The target is a fragment of Sigma-24, a sigma factor from Gammaproteobacteria. The site lies across its helices, where hydrophobic side chains mingle with amides and charged groups.

Target sequence: MSEQLTDQVLVERIQKGDKNAFNVLVVRYQNKVAALVSRYVPQADVPDVVQESFIKAYRALASFSR

The starting binder is an antibody Fv: VH: EVQLLESGGGLVQPGGSLRLSCAASGFTFSKDTMNWVRQAPGKGLEWVSSIDAEGILIYYADSLKGRFTISRDNSKNTLYLQMNSLRAEDTAVYYCARTDKRKTDIWGQGTLVTVSS VL: QSVLTQPPSASGTPGQRVTISCTGTSSFNIAKRDVSWYQQLPGTAPKLLIYGNDKRASGVPNRFSGSKSGTSASLAISGLRSEDFADYYCGTLDYNVGKYVFGGGTRLEIK

The two are predicted to dock like this:
């Protein structure tokens, strides 16, 4: 059985400060987030908006959130 | 003056390890994405890895197959590349480079890594 | 093999204009992506020439220009000089996977 950690397990590890768990989420969702962003922003801005979106997500998950 | 200076290259046997360093000066290192780019002798440029300013977003070239680890220490203005399980195909000059809003505009002089029996 | 295709070589004589192309493969479309161009003089590190398809980096003479039309980007060098002998690389971010890619490089010979 292939083991793939659930988003819930990854989020739990991120809340404990595990940046490696966040990189798994980035790999998992990079293409999907880029496709979504590309529909709503100018092409030149897509990379920056994707990056900012992931950084904001990390900060929200890693801070004192519950 | 803006500078990037790589070090840690050398001769190593297959299966060995090396740690590359890149010392930054003259700019706010902690605000920029950093990259490793390599160039095999007589070949073109190959992007290796990148790491954002905070060490949150890390990407690797597929060719590395999990053997390399990028990291940074913003208190020392230093970028690192830990290279494990080295192969002959990893022989290259390794450059560090700074990216500011998709401009990869500052490059070091490179450090040579030779993987040979 | 890169997803960005460049001719392996180009040549011109002093004073002429030369163009170097950079084309995505059928599976990698650069129409929606910013393309950069890098110069690598013999024995030196790469230097950024062009970013954002057509913007010159600081200190780059205006005889270097970039453009993009559809699935192909071009670097043009006018008023060729012997010091332009170098390898030239295009590059772009594959933002779908967060990974950077360079073209295979073009060696420009000045006859």

All structures and outcomes here are computed, so experiments could tell a different story. Binder residues carry H: or L: for the heavy or light chain, numbered sequentially along each, and target residues have no prefix.

Initially, CDR-H2 sets H:Ile56 against Phe22 and Tyr58, and H:Leu57 against Val26, Gln51, Phe54 and Ile55. CDR-L3 reaches Gln30, Asn31, Ala34, Val46 and Pro47. Salt bridges join H:Glu54 to Arg59 and H:Arg102 to Asp48. Each step modifies the reference, meaning the best design so far.

In step 1, applying H:D52N/L:A31G/L:N96S to the starting design is predicted to disfavor binding. Of the three original residues, only L:Asn96 has a firm contact, a backbone-to-backbone hydrogen bond with Asn31. Serine could make that bond too, and the variant has no reliable pose, so the cause is unclear.

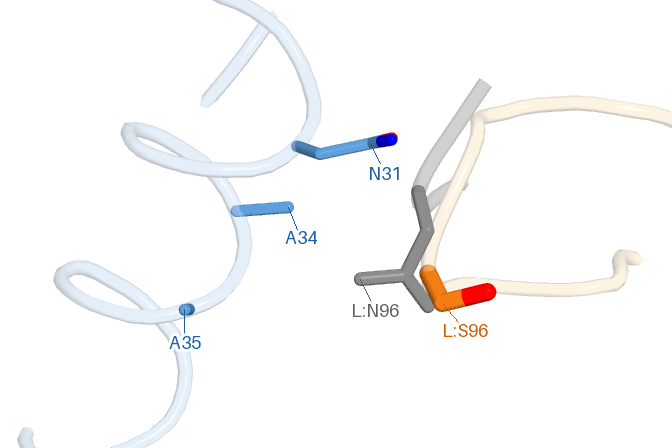
L:N96S near Asn31, Ala34 and Ala35, with the old side chain gray, the new one orange and target residues blue. Dashes in these pictures mark polar contacts in a single prediction; a bond that most other predictions lack is treated as absent in the text.

If H:I58Y/L:Y95D is engineered in at step 2, the target is expected to find the binder a tighter partner. In CDR-H2, H:Ile58 only grazes Asn23, whereas tyrosine rests against Lys19 and Asn23, hydrogen-bonds to Asn20, and bonds to Asn23 through its backbone. In CDR-L3, L:Asp95 gives up the old ring's contacts with Ala34, Val46 and Pro47 but still bonds to Gln30. Tyrosine's ring and hydroxyl plausibly suit the amide-rich patch, though either change could be responsible. Both enter the reference.

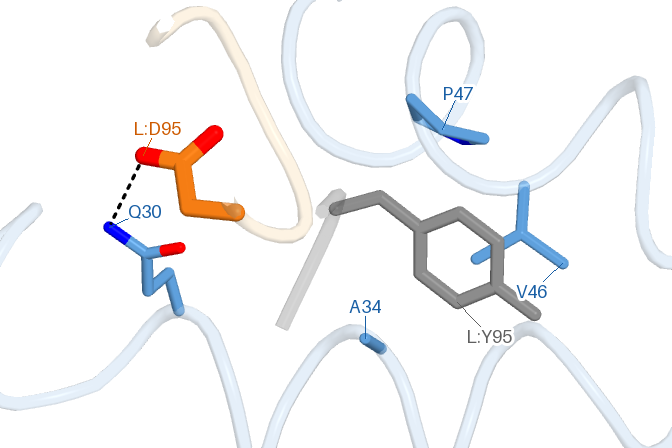
L:Y95D beside target Gln30, Ala34, Val46 and Pro47.

With H:T33S/H:G55W/L:V97Q, step 3 likely ranks far below the reference as a binder. H:Thr33 only brushes Gln51, but the H:Gly55 backbone bonds to Lys19, and L:Val97 sits against Gln30, Val50 and Gln51. No dependable pose emerges. Tryptophan may crowd the glycine's loop, or glutamine may fit poorly where compact valine sat.

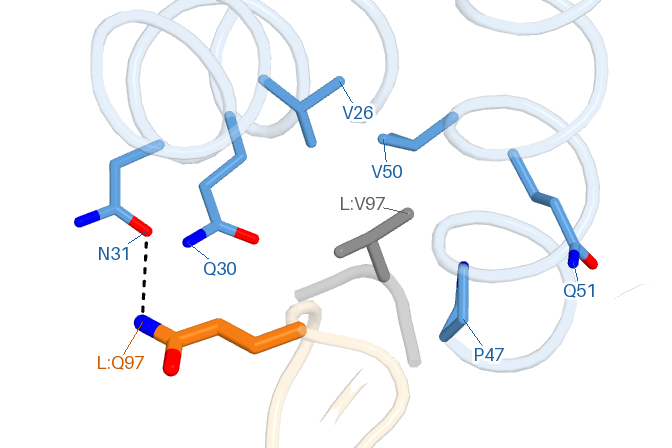
L:V97Q with target residues including Gln30, Val50 and Gln51.

In step 4, the affinity of H:I56T/L:D95Q/L:N96L is estimated to be far lower than the reference's. The variant cannot be placed with confidence. Leucine cannot reproduce the side-chain hydrogen bond from L:Asn96 to Asn31, and threonine offers target Tyr58 less hydrocarbon than H:Ile56 does. Either could matter, as could disturbing the bond from L:Asp95 to Gln30.

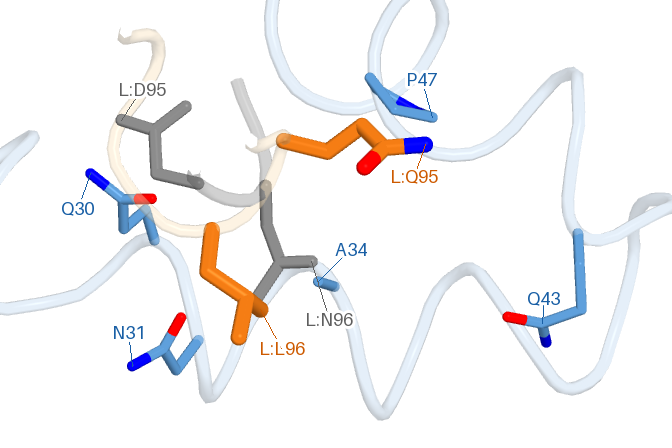
L:N96L/L:D95Q laid onto the reference pose, near target Gln30, Asn31 and Ala34.

For H:D52N/H:I56V in step 5, modelled binding probably deteriorates. H:Asp52 leans on Ile55, which asparagine scarcely reaches. H:Val56 keeps isoleucine's contacts and adds Phe22, but the bonds from H:Gly55 to Lys19 and H:Tyr59 to Gln51 disappear. H:D52N has now featured in two setbacks, which makes it a suspect, though never tested alone.

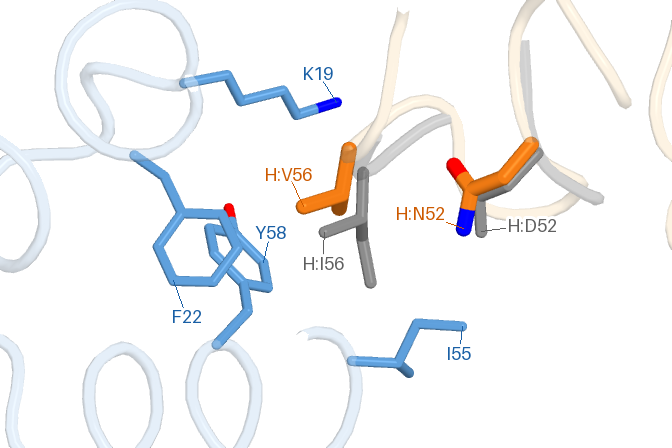
H:I56V/H:D52N with target Lys19, Phe22, Ile55 and Tyr58.

Step 6, L:L93F/L:N96S/L:V97Y, seems to hurt predicted binding badly. Aromatic rings replace L:Leu93, which lies on Pro47, and L:Val97, while serine shortens the side chain that bonded to Asn31. Crowding in CDR-L3 is a reasonable guess, with no trustworthy pose to confirm it.

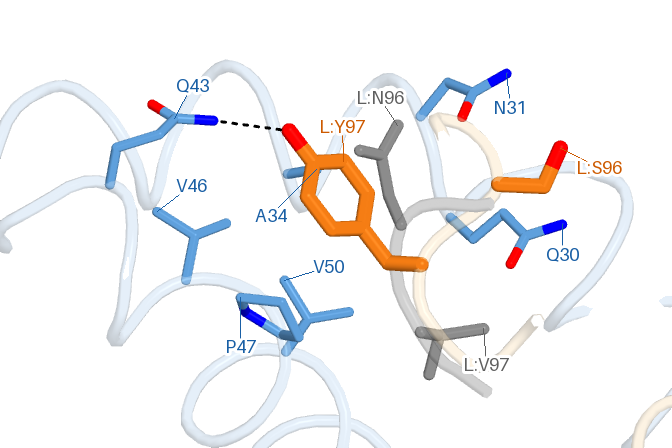
L:V97Y/L:N96S near target Gln30, Asn31, Pro47 and Val50.

Applied to the reference in step 7, H:I56V/H:Y59R/L:N96W is computed to favor binding. Tryptophan preserves asparagine's hydrogen bonds to Gln30 and Asn31, adds a backbone bond to Gln51, and extends the packing from Ala34 to Gln30, Asn31, Val46 and Pro47. An indole, with its broad face and NH donor, seems well matched to this partly polar surface.

Meanwhile, H:Val56 picks up Phe22, and H:Arg59 loses tyrosine's bond to Gln51, only skimming Val27 and Gln30. Nearby, L:Val97 trades Val50 for Val26 and Phe54. The contacts point toward tryptophan, but its effect is not isolated, and all three changes carry forward.

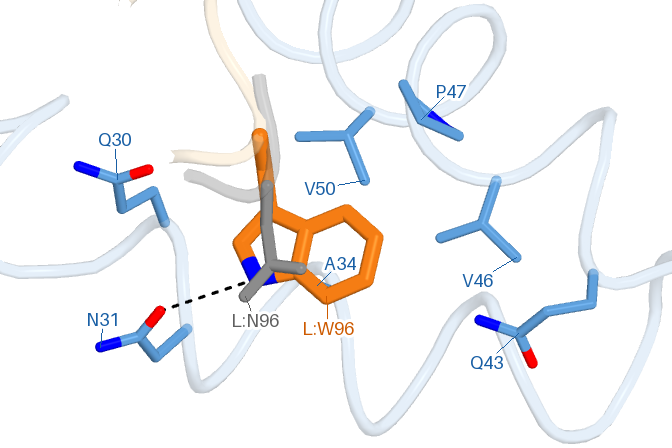
L:N96W among target Gln30, Asn31, Ala34, Val46 and Pro47.

If H:G55S/H:Y58I/L:W96N is introduced at step 8, the binder is predicted to become a much looser partner. Serine retains the backbone bond to Lys19. However, H:Ile58 loses the bonds to Asn20 and Asn23, and L:Asn96 lets go of Asn31, Val46 and Pro47, so the two reversions offer the readiest explanation.

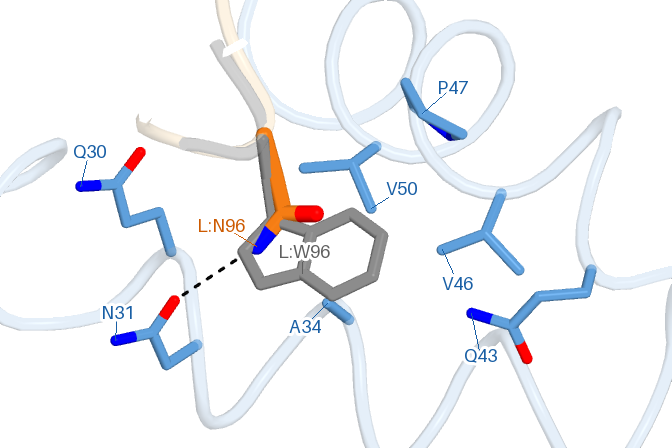
L:W96N near target Gln30, Asn31, Ala34 and Val50.

With H:E54T/H:L57E/L:D95N, step 9 is expected to rank far below the reference, and it yields no convincing pose. Threonine removes the charge that paired with target Arg59, while glutamate brings a charge to the largely hydrophobic patch around H:Leu57. Both look costly, and the effect of asparagine beside Gln30 cannot be separated out.

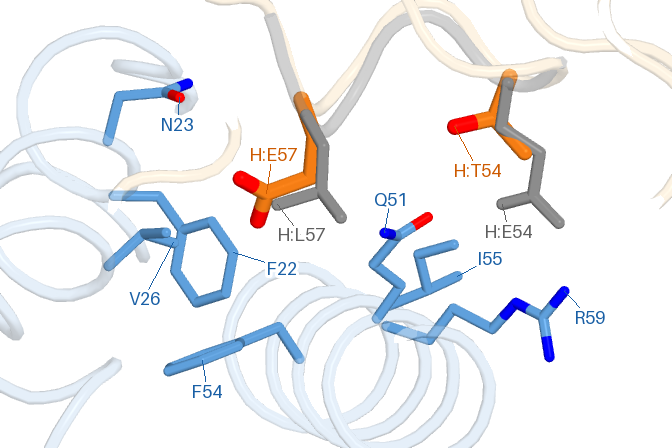
H:L57E/H:E54T laid onto the reference pose, near target Val26, Phe54, Ile55 and Arg59.

In step 10, the estimated affinity of L:D95Y/L:W96N is much lower than the reference's. The restored tyrosine covers Val46 and Pro47 and bonds to Gln30 and Gln43, but asparagine holds only Asn31, and L:Val97 loses Val26 and Gln30. A ring at L:95 apparently cannot stand in for tryptophan at L:96.

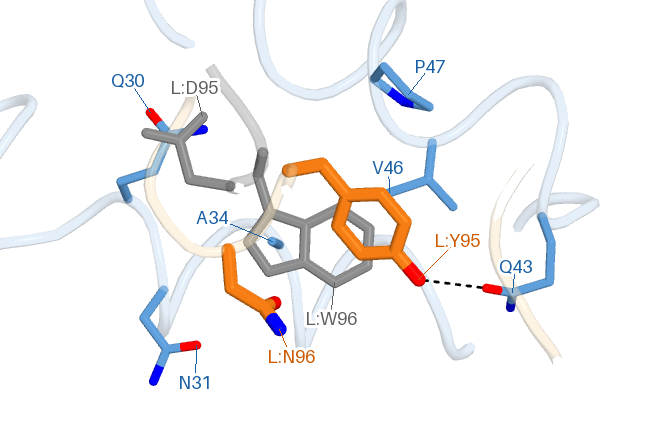
L:W96N/L:D95Y near target Gln30, Asn31, Gln43 and Pro47, with the old binder laid onto the new pose.

For H:Y58R/H:R102M in step 11, computed binding probably weakens. H:Arg58 makes only glancing contact where tyrosine had hydrogen bonds. In CDR-H3, methionine rests on Pro47 but forfeits arginine's salt bridges to Asp45 and Asp48 and its bond to the Ala44 backbone. That acidic stretch presumably prefers a positive partner.

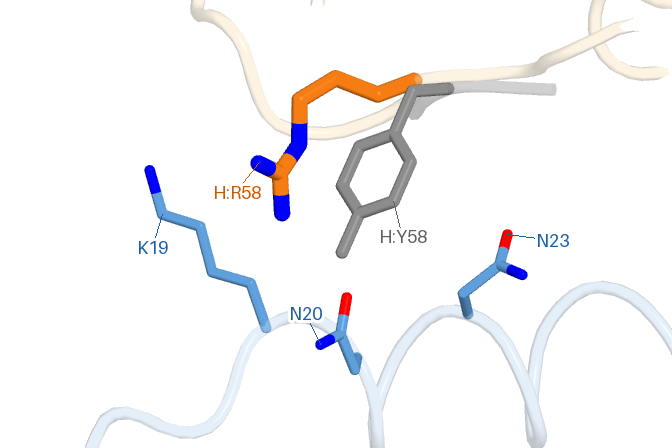
H:Y58R beside target Lys19, Asn20 and Asn23.

Step 12, L:D95G/L:V97F, appears to do serious harm to modelled binding. Glycine drops the contact with Gln30, and phenylalanine meets Gln51 in place of valine's Val26, Gln30 and Phe54. Between them, L:Trp96 gains contacts but loses its backbone bond to Gln30, suggesting a loop that has shifted unfavorably.

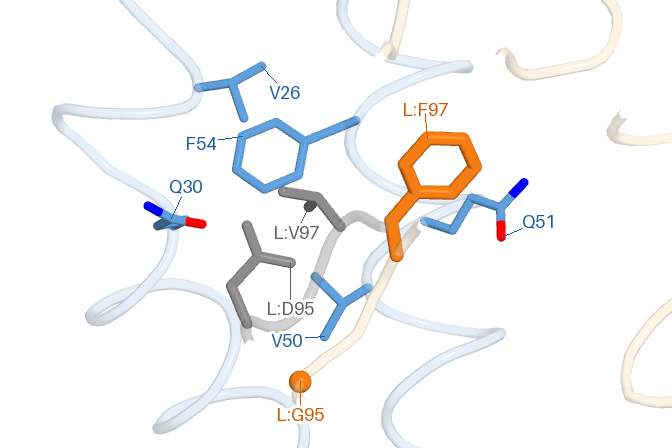
L:V97F/L:D95G near target Val26, Gln30, Gln51 and Phe54.

Applied in step 13, H:E54W/L:V97H strongly disfavors predicted binding. Once again the acid facing target Arg59 is gone, and a ring replaces the valine against Val26 and Phe54. Lost charge pairing and poor fit are both plausible, though there is no reliable pose to inspect.

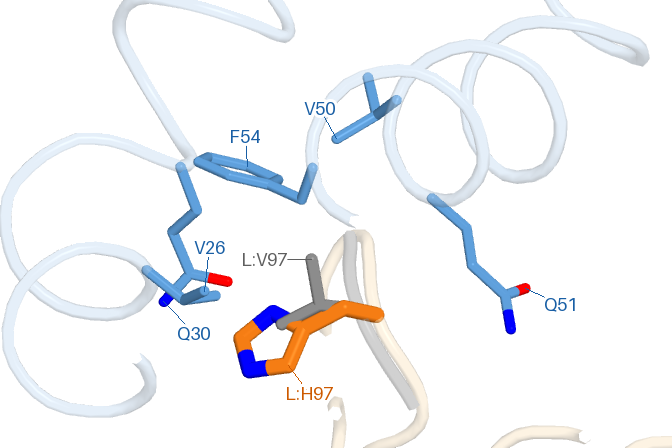
L:V97H with target Val26, Gln30, Val50, Gln51 and Phe54.

If H:Y58L/L:D95L/L:W96F is built in at step 14, the target is expected to find a far looser partner. The position of the binder is uncertain, but all three new side chains lack hydrogen-bonding groups. Pure hydrocarbon may be a poor match for Asn20, Gln30 and Asn31.

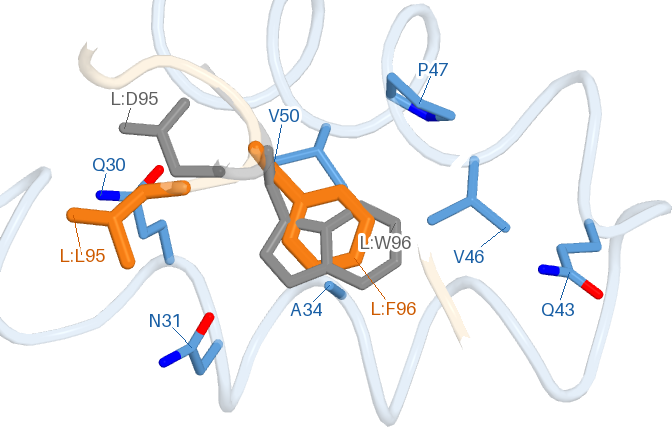
L:W96F/L:D95L near target Gln30, Asn31, Ala34 and Pro47.

With L:D95V/L:W96N/L:V97F, step 15 ranks far below the reference in predicted binding and gives no credible pose. It replaces the aspartate beside Gln30, removes the indole spanning Ala34, Val46 and Pro47, and enlarges the valine facing Phe54. Where this loop carries its bulk seems to matter.

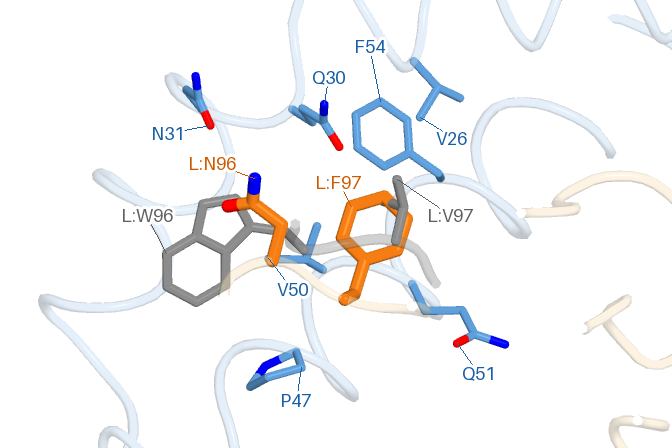
L:W96N/L:V97F near target Val26, Gln30, Asn31 and Phe54.

In step 16, the affinity of H:G55H/L:D95G is estimated to fall far short of the reference's. Histidine keeps the backbone bond to Lys19, but L:Gly95 hardly reaches Gln30, L:Val97 loses that residue, and H:Arg102 loses its salt bridge to Asp45. Removing one glycine and adding another may alter the shapes both loops prefer.

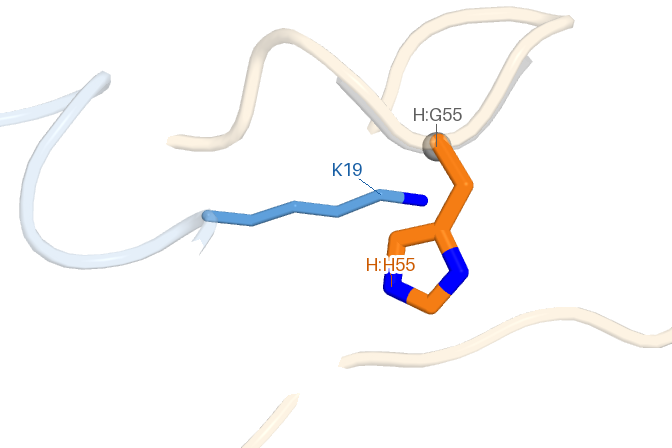
H:G55H beside target Lys19.

For H:R59A/L:D34A in step 17, predicted binding probably declines. H:Arg59 only skims Val27 and Gln30, L:Asp34 in CDR-L1 grazes Ala44, and neither alanine makes a lasting contact. These small losses explain little. The effect may be indirect, since H:Leu57 also loses Phe54 and H:Tyr58 loses its bond to the Asn20 backbone.

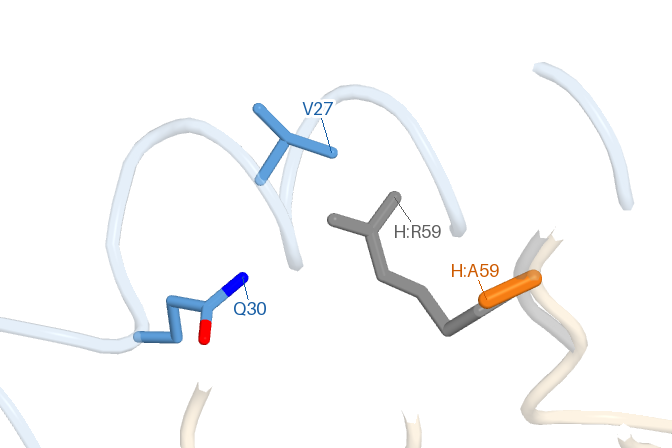
H:R59A beside target Val27 and Gln30.

The best design is therefore the one from step 7, carrying H:I56V/H:I58Y/H:Y59R/L:Y95D/L:N96W. It is predicted to bind far better than the start, with moderate confidence in the modelled interface.

Its sequence: VH: EVQLLESGGGLVQPGGSLRLSCAASGFTFSKDTMNWVRQAPGKGLEWVSSIDAEGVLYRYADSLKGRFTISRDNSKNTLYLQMNSLRAEDTAVYYCARTDKRKTDIWGQGTLVTVSS VL: QSVLTQPPSASGTPGQRVTISCTGTSSFNIAKRDVSWYQQLPGTAPKLLIYGNDKRASGVPNRFSGSKSGTSASLAISGLRSEDFADYYCGTLDDWVGKYVFGGGTRLEIK

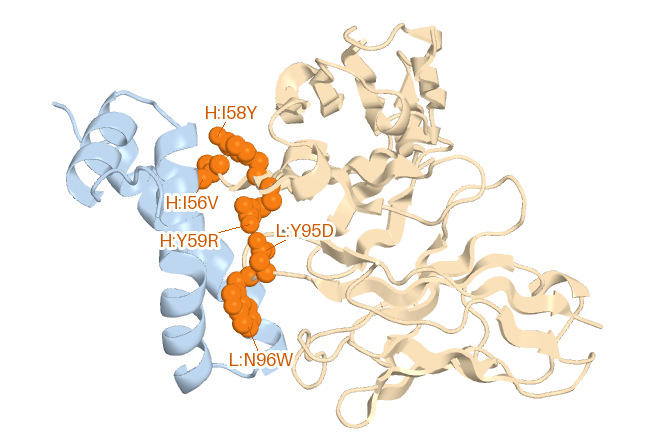
The final complex, with the target pale blue, the binder pale orange and side chains that differ from the start as orange spheres.

The predictions favor a binder that grips this target mainly through CDR-H2 and CDR-L3, although grouped changes make each residue's role an inference. Aromatics that can also hydrogen-bond suit two spots: H:Tyr58 at Asn20 and Asn23, and L:Trp96 between Asn31 and Pro47. Modest aliphatic side chains suit the hydrophobic patch, with H:Val56 on Phe22 and Tyr58, and H:Leu57 and L:Val97 on Val26 and Phe54. Around these, the favored design keeps L:Asp95 by Gln30, an acid at H:54 for Arg59, and arginine at H:102 for Asp45 and Asp48. Variants fare worse in the predictions when they enlarge L:Val97, replace H:Gly55, put glycine at L:95 or a charge at H:57, remove salt bridges, or give up either of those two aromatics.